# Tuning a minibinder against a TIGR03086 family protein

The target is a TIGR03086 family metal-binding protein from Actinomycetes. Its binding site combines a loop bearing neighbouring phenylalanines with a helical surface of charged, polar and hydrophobic side chains.

Target sequence: MNSTISSRYRRLSQQLSAAVDDLPTEAWNAPTPCEGWTVRDVLQHIVDTQRDFLGRHVDLEPATGEVRRDWENVRTLAQSVLADERGATSFEGFFGPTTIAEVVDRFYGMDLLVHRWDIARGAGTTAHQRLDDTDAAHYLEAARSHGDTLRMDGICGPEVPAPVDATTGERLLAFLGRDPRS

Starting binder, 92 residues: SELEERIEILQRIVNKNFGDDEDGREIRRLLREILKAIREADGGKFSDEDIEFILRNLKRVLDLVVKNFPSTEYEAVLFYTVVTKELERNRK

Predicted complex (target, then binder):
């Protein structure tokens, strides 16, 4: 179970790193589909949320304050935790017992997938806008089980209609309030 | 009740993760008020005033939790929604 979660995180984090590495200098300040957030702000959100979560369970080095370096540092730490027995560390979540691996996969893995699209859309880098169908199906299943819950704040807007020929990735984006072909 | 159990889980999370600072004290106070309101509800049914009180105070608790632990935002939104639905199912 942890090997599947670890492999998914590695793949998603590598894809995000590739999208970040391809950013033109001017794109860092470009607006994204996340209203009020630049490309830089989206990546900073990914860093901040994973650092906050992991820091409750493992020791963290101080953030450098440079978002690209902080991203590489946090994903390296997350991959290390997921690759060893720490990923199975049990703790009490809001809905009962859970593990570091389950929380990372359920919430922060989806962030890596969906926010990669937000970053790539903001930067205009079409090479990074395709979401893998298998990963999208995994997160679409989870998102649908929550129903209307995820639509209640600025992270997820109201569901938009998916195109009739939508890929699974496009269906996930539309479910989360994003227009995949805008 | 299911509502009591949910709030008690949140109490345990808060006790483990918040110290004795201003936010921790406010969260603990608000959670006690919420539990009192749930326990005093007439036959396990909630008036409009009960629901408004519980949800207002729960929102403030969860906002403080997210302020201190931003990674909890998704869980906080889910928790609020589940409690809202359970209160609505038990409206007078």
């Amino acid at each position: 179970m942890n090997s599947t979660i670890s492999s998914r995180y590695r793949r998603l984090s590598q894809q995000l790193s590739a999208a970040v590495d391809d950013l033109p200098t001017e794109a860092w300040n470009a607006p994204t589909p996340c209203e009020g957030w630049t490309v830089r702000d989206v990546l900073q959100h990914i860093v901040d949320t994973q650092r906050d979560f992991l820091g409750r369970h493992v020791d963290l080095e101080p953030a450098t304050g440079e978002v690209r370096r902080d991203w590489e540092n946090v994903r390296t730490l997350a991959q290390s935790v997921l690759a060893d027995e720490r990923g199975a560390t049990s703790f009490e979540g809001f809905f009962g017992p859970t593990t570091i691996a389950e929380v990372v996969d359920r919430f922060y893995g989806m962030d890596l997938l969906v926010h990669r699209w937000d970053i790539a859309r903001g930067a205009g880098t079409t090479a990074h806008q395709r979401l893998d169908d298998t990963d999208a199906a995994h997160y679409l299943e989870a998102a649908r089980s929550h129903g209307d819950t995820l639509r209640m704040d600025g992270i997820c807007g109201p569901e938009v209609p998916a195109p009739v020929d939508a890929t699974t990735g496009e269906r996930l984006l539309a479910f989360l309030g994003r227009d995949p072909r805008s | 009740s299911e509502l009591e159990e949910r709030i008690e889980i949140l109490q345990r999370i808060v006790n483990k993760n918040f110290g004795d600072d201003e936010d921790g004290r406010e969260i603990r106070r608000l959670l006690r008020e919420i539990l009192k309101a749930i326990r005093e509800a007439d036959g396990g049914k909630f008036s409009d005033e009960d629901i408004e009180f519980i949800l207002r105070n729960l929102k403030r608790v969860l906002d403080l939790v997210v302020k201190n632990f931003p990674s909890t935002e998704y869980e906080a939104v889910l928790f609020y929604t589940v409690v809202t639905k359970e209160l609505e199912r038990n409206r007078k």

All structures and binding outcomes here come from computer prediction, with none measured in a laboratory.

At the start, the binder's helix 1 lies against the target loop from E92 to F95. Its helix 4 touches the same loop and stretches across target residues including D52, R56, F107 and T149. Each step makes one change to the running best, and only improvements are carried forward.

## 1. E75W

With E75W, the binder is predicted to end up binding far worse. Its E75, on helix 4, rests against target F94 and F107, whereas the tryptophan variant cannot be placed reliably on the target. Aromatic neighbours might seem to invite another ring, but there may be too little room for one. The starting design stays.

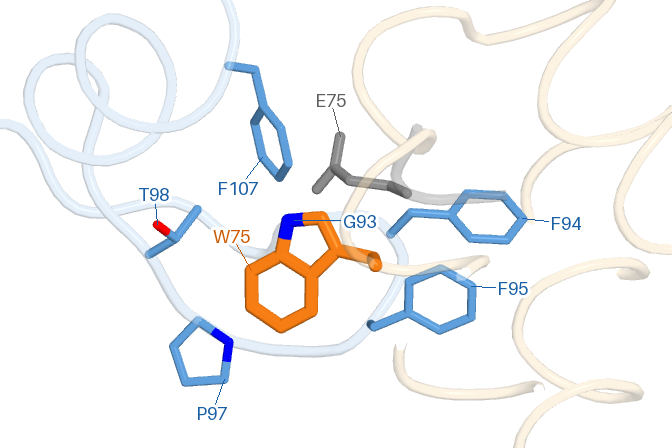
E75W, with the old side chain in gray, the new one in orange and target residues, including F94, F95 and F107, in blue. In every panel, a dashed line is a polar contact in that particular model; only those that persist from model to model count as bonds in the text.

## 2. E75I

E75I comes out as a large predicted regression from the running best. Again, no dependable bound structure emerges, so there are no new contacts to compare. Isoleucine is much smaller than tryptophan, which suggests that its branching near the backbone, or the loss of glutamate's polar end, also matters.

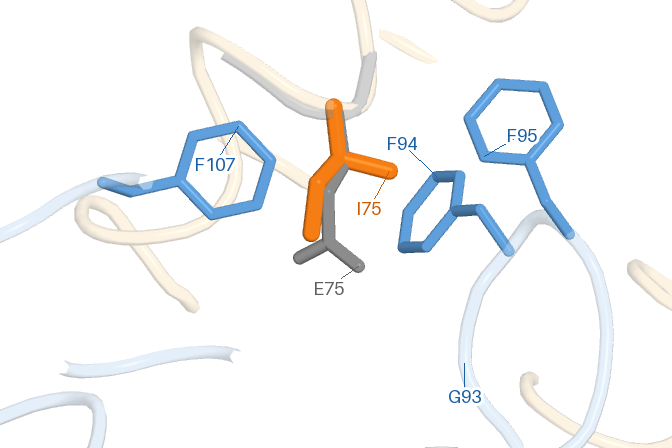
E75I laid onto the earlier design's pose, beside target G93, F94, F95 and F107.

## 3. L78F

For L78F, the computed result is a loss in binding relative to the running best. The helix 4 leucine touches target F95, F107, H146 and T149. Phenylalanine keeps all but T149, and binder V82 picks up target F95. The flat, rigid ring probably fits this surface less well, and leucine stays.

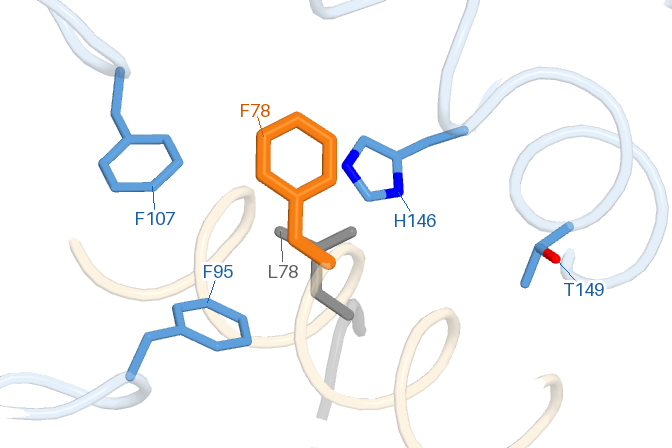
L78F among target F95, F107, H146 and T149.

## 4. T72Y

Carrying T72Y, the binder is predicted to bind better than the running best. Threonine, near the start of helix 4, reaches only target F94. Tyrosine keeps that contact while also lying against target R56 and hydrogen bonding to it.

Spanning the target's loop and helix plausibly outweighs the contact lost between binder S71 and target T49. This variant becomes the running best.

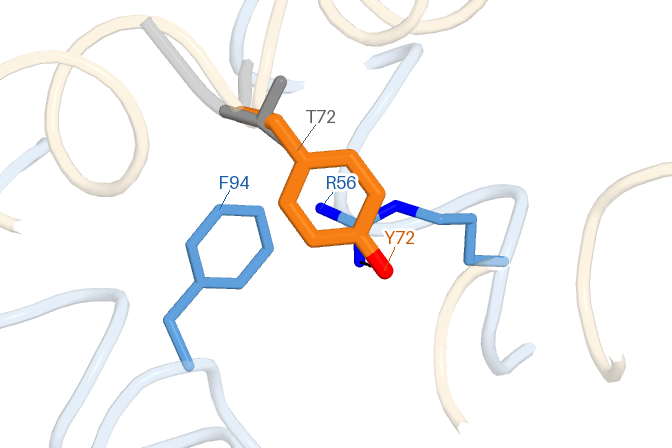
T72Y with target R56 and F94.

## 5. R12E

The R12E variant loses predicted affinity. On helix 1, R12 forms a salt bridge with target E92, and glutamate replaces that attraction with neighbouring negative charges. Binder I9 also loses touch with E92. Repulsion is the likely cause, and arginine is retained.

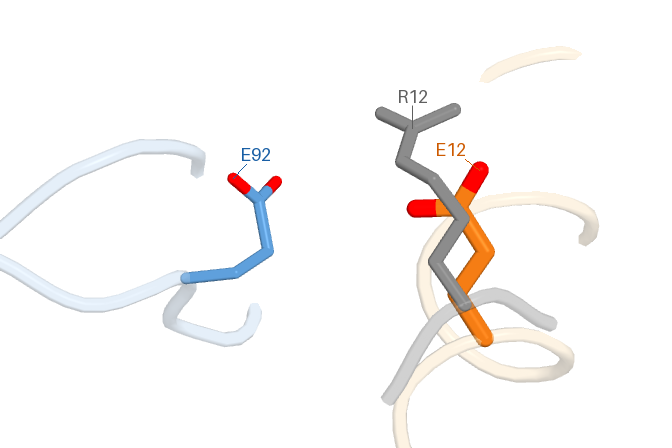
R12E beside target E92.

## 6. E75Y

As for E75Y, modelled binding ends up far worse. In the running best, binder E75 contacts target F94 and F107 and also hydrogen bonds to the F94 backbone. The tyrosine variant has no trustworthy placement on the target, so crowding by the ring is only a possible explanation. The change is dropped.

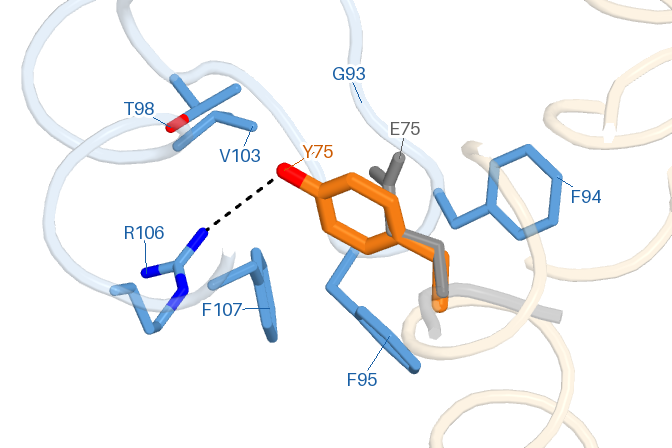
E75Y with nearby target residues, including F94, F95, R106 and F107.

## 7. V65M

V65M registers as a predicted improvement on the running best. Valine on helix 3 only grazes target F94, while the longer, flexible methionine settles against the ring. Binder F69 also gains contact with target D52, and binder V77 with target T149.

Better burial of the hydrophobic ring is a reasonable explanation. V65M joins T72Y in the running best.

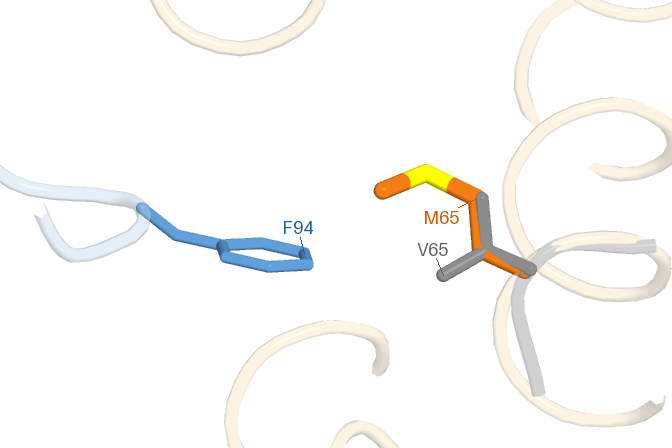
V65M beside target F94.

## 8. E75L

Carrying E75L, the binder is impaired in predicted binding. Leucine preserves the contacts with target F94 and F107 and adds F95, while binder S71 gains packing against target Y108.

These added contacts do not explain the loss. Together with the other replacements at this position, the result suggests that glutamate's slim shape or polar end supplies something that hydrophobic bulk cannot. E75 stays.

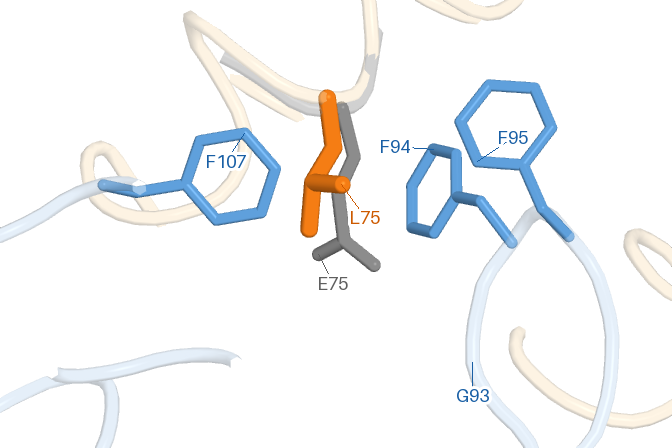
E75L among target G93, F94, F95 and F107.

## 9. R6K

The R6K variant roughly keeps its predicted affinity. The helix 1 arginine only brushes target F95, and lysine makes no lasting contact. Binder V77 loses target I155 without evident cost. Swapping positive side chains at the edge of the interface seems to matter little, and the running best stands.

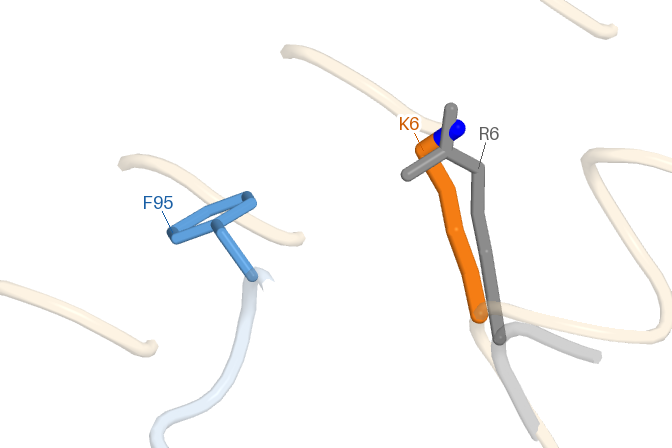
R6K near target F95.

## 10. P70K

With P70K, the binder is expected to bind about as well as before. Proline, at the start of helix 4, leans on target D52. With lysine, that packing gives way to a backbone hydrogen bond to D52, and binder V77 loses target T149.

Unlike proline, lysine has a backbone NH to donate, but the exchange appears to bring no net benefit. It is not kept.

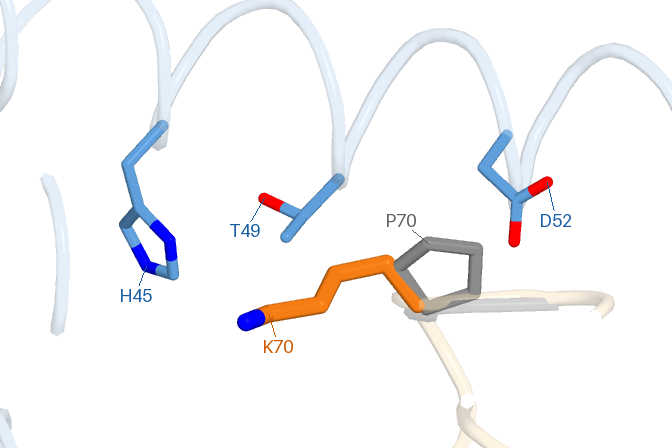
P70K with target H45, T49 and D52.

## 11. F69Y

F69Y brings essentially no predicted change from the running best. Either ring at this binder loop position sits against target D52 and R56. The added hydroxyl finds no hydrogen bond with these polar neighbours, which may explain the tie. Phenylalanine remains.

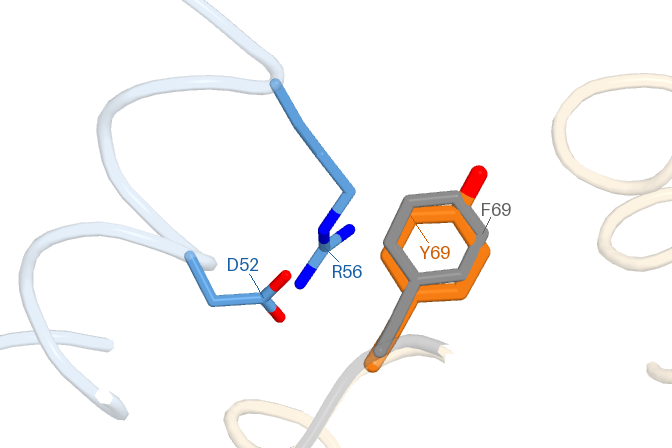
F69Y beside target D52 and R56.

## 12. L62F

For L62F, computed binding is on a par with the running best. Leucine on helix 3 scarcely reaches target F94, and phenylalanine closes the gap. With binder M65 and others already around that ring, further coverage may add little. The change is set aside.

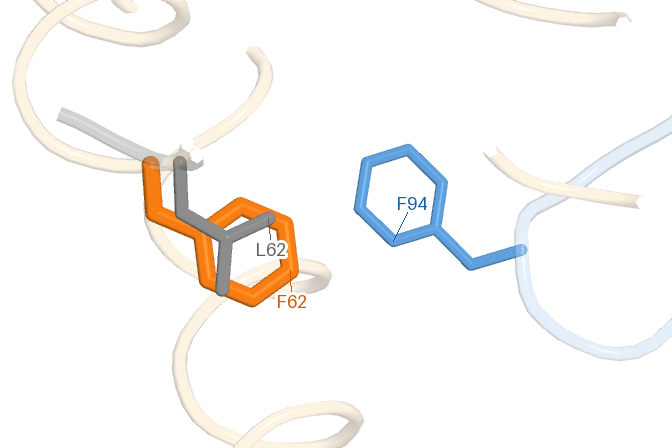
L62F beside target F94.

## 13. I13H

Carrying I13H, the binder falls behind the running best in predicted binding. The helix 1 isoleucine covers target G93 and F94. Histidine keeps F94 and hydrogen bonds to the backbone of target E92, but gives up G93. Binder I9 shifts from target E92 and F94 to F95, and binder L78 loses target F107.

The new hydrogen bond apparently cannot pay for the disturbed packing, so isoleucine stays.

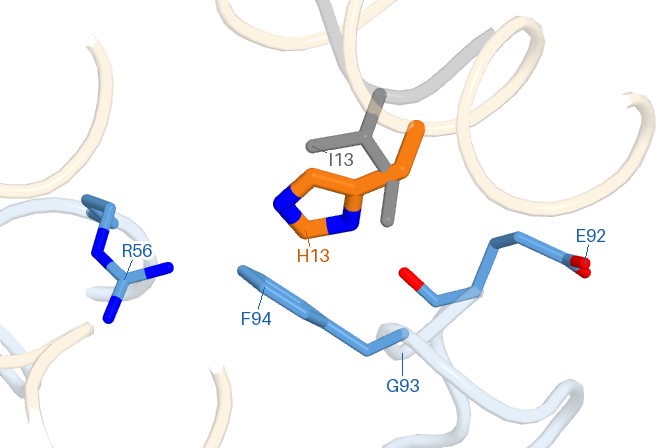
I13H with target R56, E92, G93 and F94.

## 14. F79W

The F79W variant holds about the same modelled affinity. On helix 4, tryptophan meets target F94 and F95 just as phenylalanine does, while binder V77 loses target T149 and I155. The larger ring seems tolerated here, but it reaches no new partner and is not adopted.

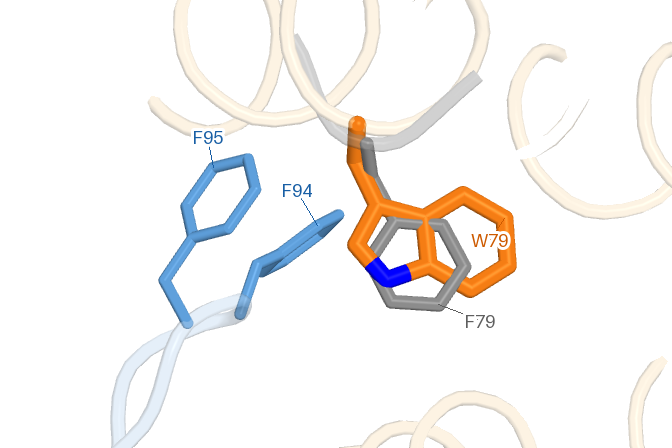
F79W beside target F94 and F95.

## 15. I9V

As for I9V, predicted binding ends up much as before. The shorter side chain on helix 1 still reaches target E92 and F94, so isoleucine's extra carbon looks dispensable. Elsewhere, binder L78 gains target L150 and binder V77 loses target T149. The running best is unchanged.

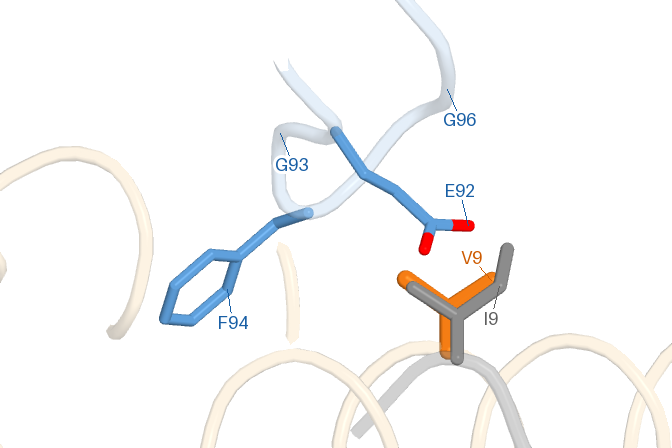
I9V with target E92, G93, F94 and G96.

## 16. P70I

P70I is a predicted improvement on the running best. Isoleucine retains proline's packing against target D52, adds a backbone hydrogen bond to it and reaches target T49, although binder V77 loses target I155.

Lysine also makes that hydrogen bond without a gain, so the benefit more likely depends on isoleucine's compact hydrophobic side chain fitting against the target helix. P70I is carried forward.

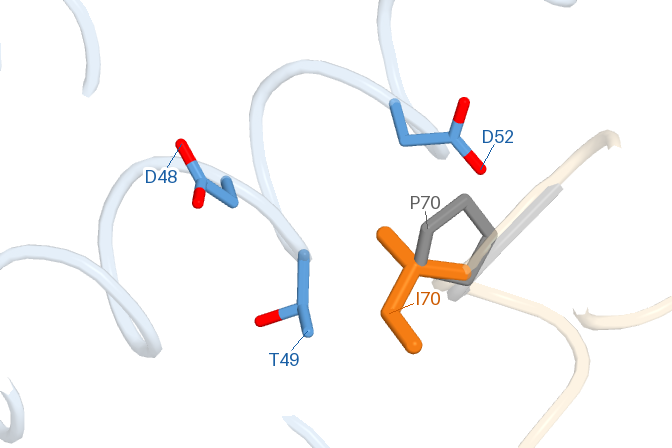
P70I with target D48, T49 and D52.

## 17. T84S

For T84S, the predicted result is parity with the running best. Neither side chain at this helix 4 position holds a consistent contact with the target. Binder V77 regains target I155 and binder Y80 meets target M152, with no clear effect on the outcome. Threonine stays.

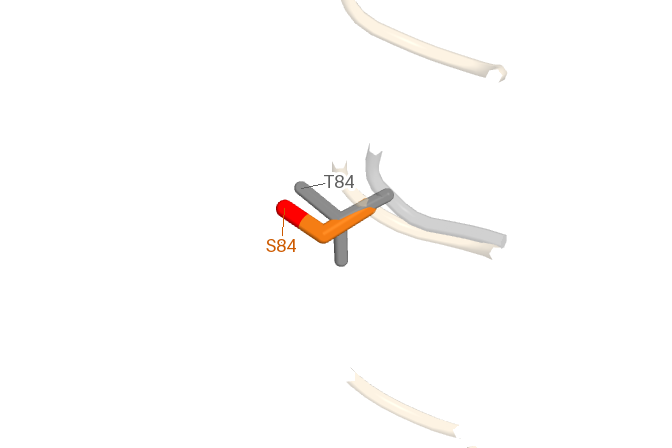
T84S, with no target residue close enough to be drawn.

## The best design and what the target wants

The best design combines V65M+P70I+T72Y. It is predicted to bind far better than the start, and its interface is modelled with confidence.

Final sequence: SELEERIEILQRIVNKNFGDDEDGREIRRLLREILKAIREADGGKFSDEDIEFILRNLKRVLDLMVKNFISYEYEAVLFYTVVTKELERNRK

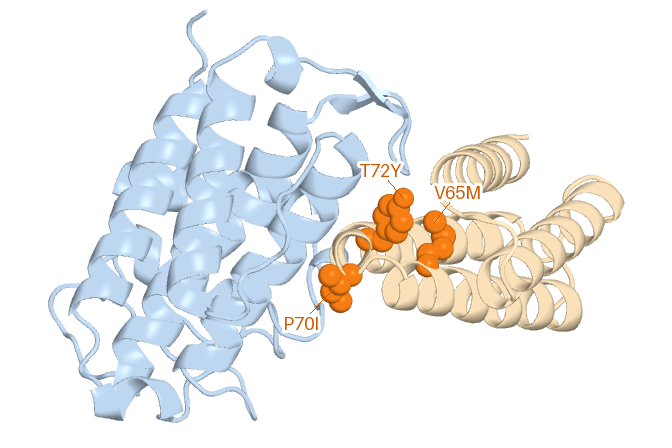
The final complex, with the target in pale blue, the binder in pale orange and the side chains of V65M+P70I+T72Y as orange spheres.

The predictions favor a largely hydrophobic cradle for target F94, built from binder I9, L10, I13, M65, Y72 and F79, with binder L78, F79 and V82 covering target F95. Reach helps at binder position 65, where methionine meets F94, and at 72, where tyrosine spans F94 and target R56. The tyrosine's hydrogen bond is absent from the final model, but its packing persists.

On the target's helical surface, the predictions favor isoleucine at binder position 70, against target T49 and D52. Binder S71 hydrogen bonds to target D52, R56 and Y108, and binder Y74 lies against target F107 while hydrogen bonding to D111. Neither S71 nor Y74 is varied, so their importance is inferred from structure alone.

The predictions also favor keeping a positive charge at binder position 12, opposite target E92, and above all glutamate at 75, where tryptophan, tyrosine and isoleucine fare far worse and leucine also loses ground. Other binder changes to avoid are a negative charge at 12, histidine at 13 and phenylalanine at 78. An added contact is no guarantee of better predicted binding: the favored changes extend a side chain's reach while keeping the partners it already has.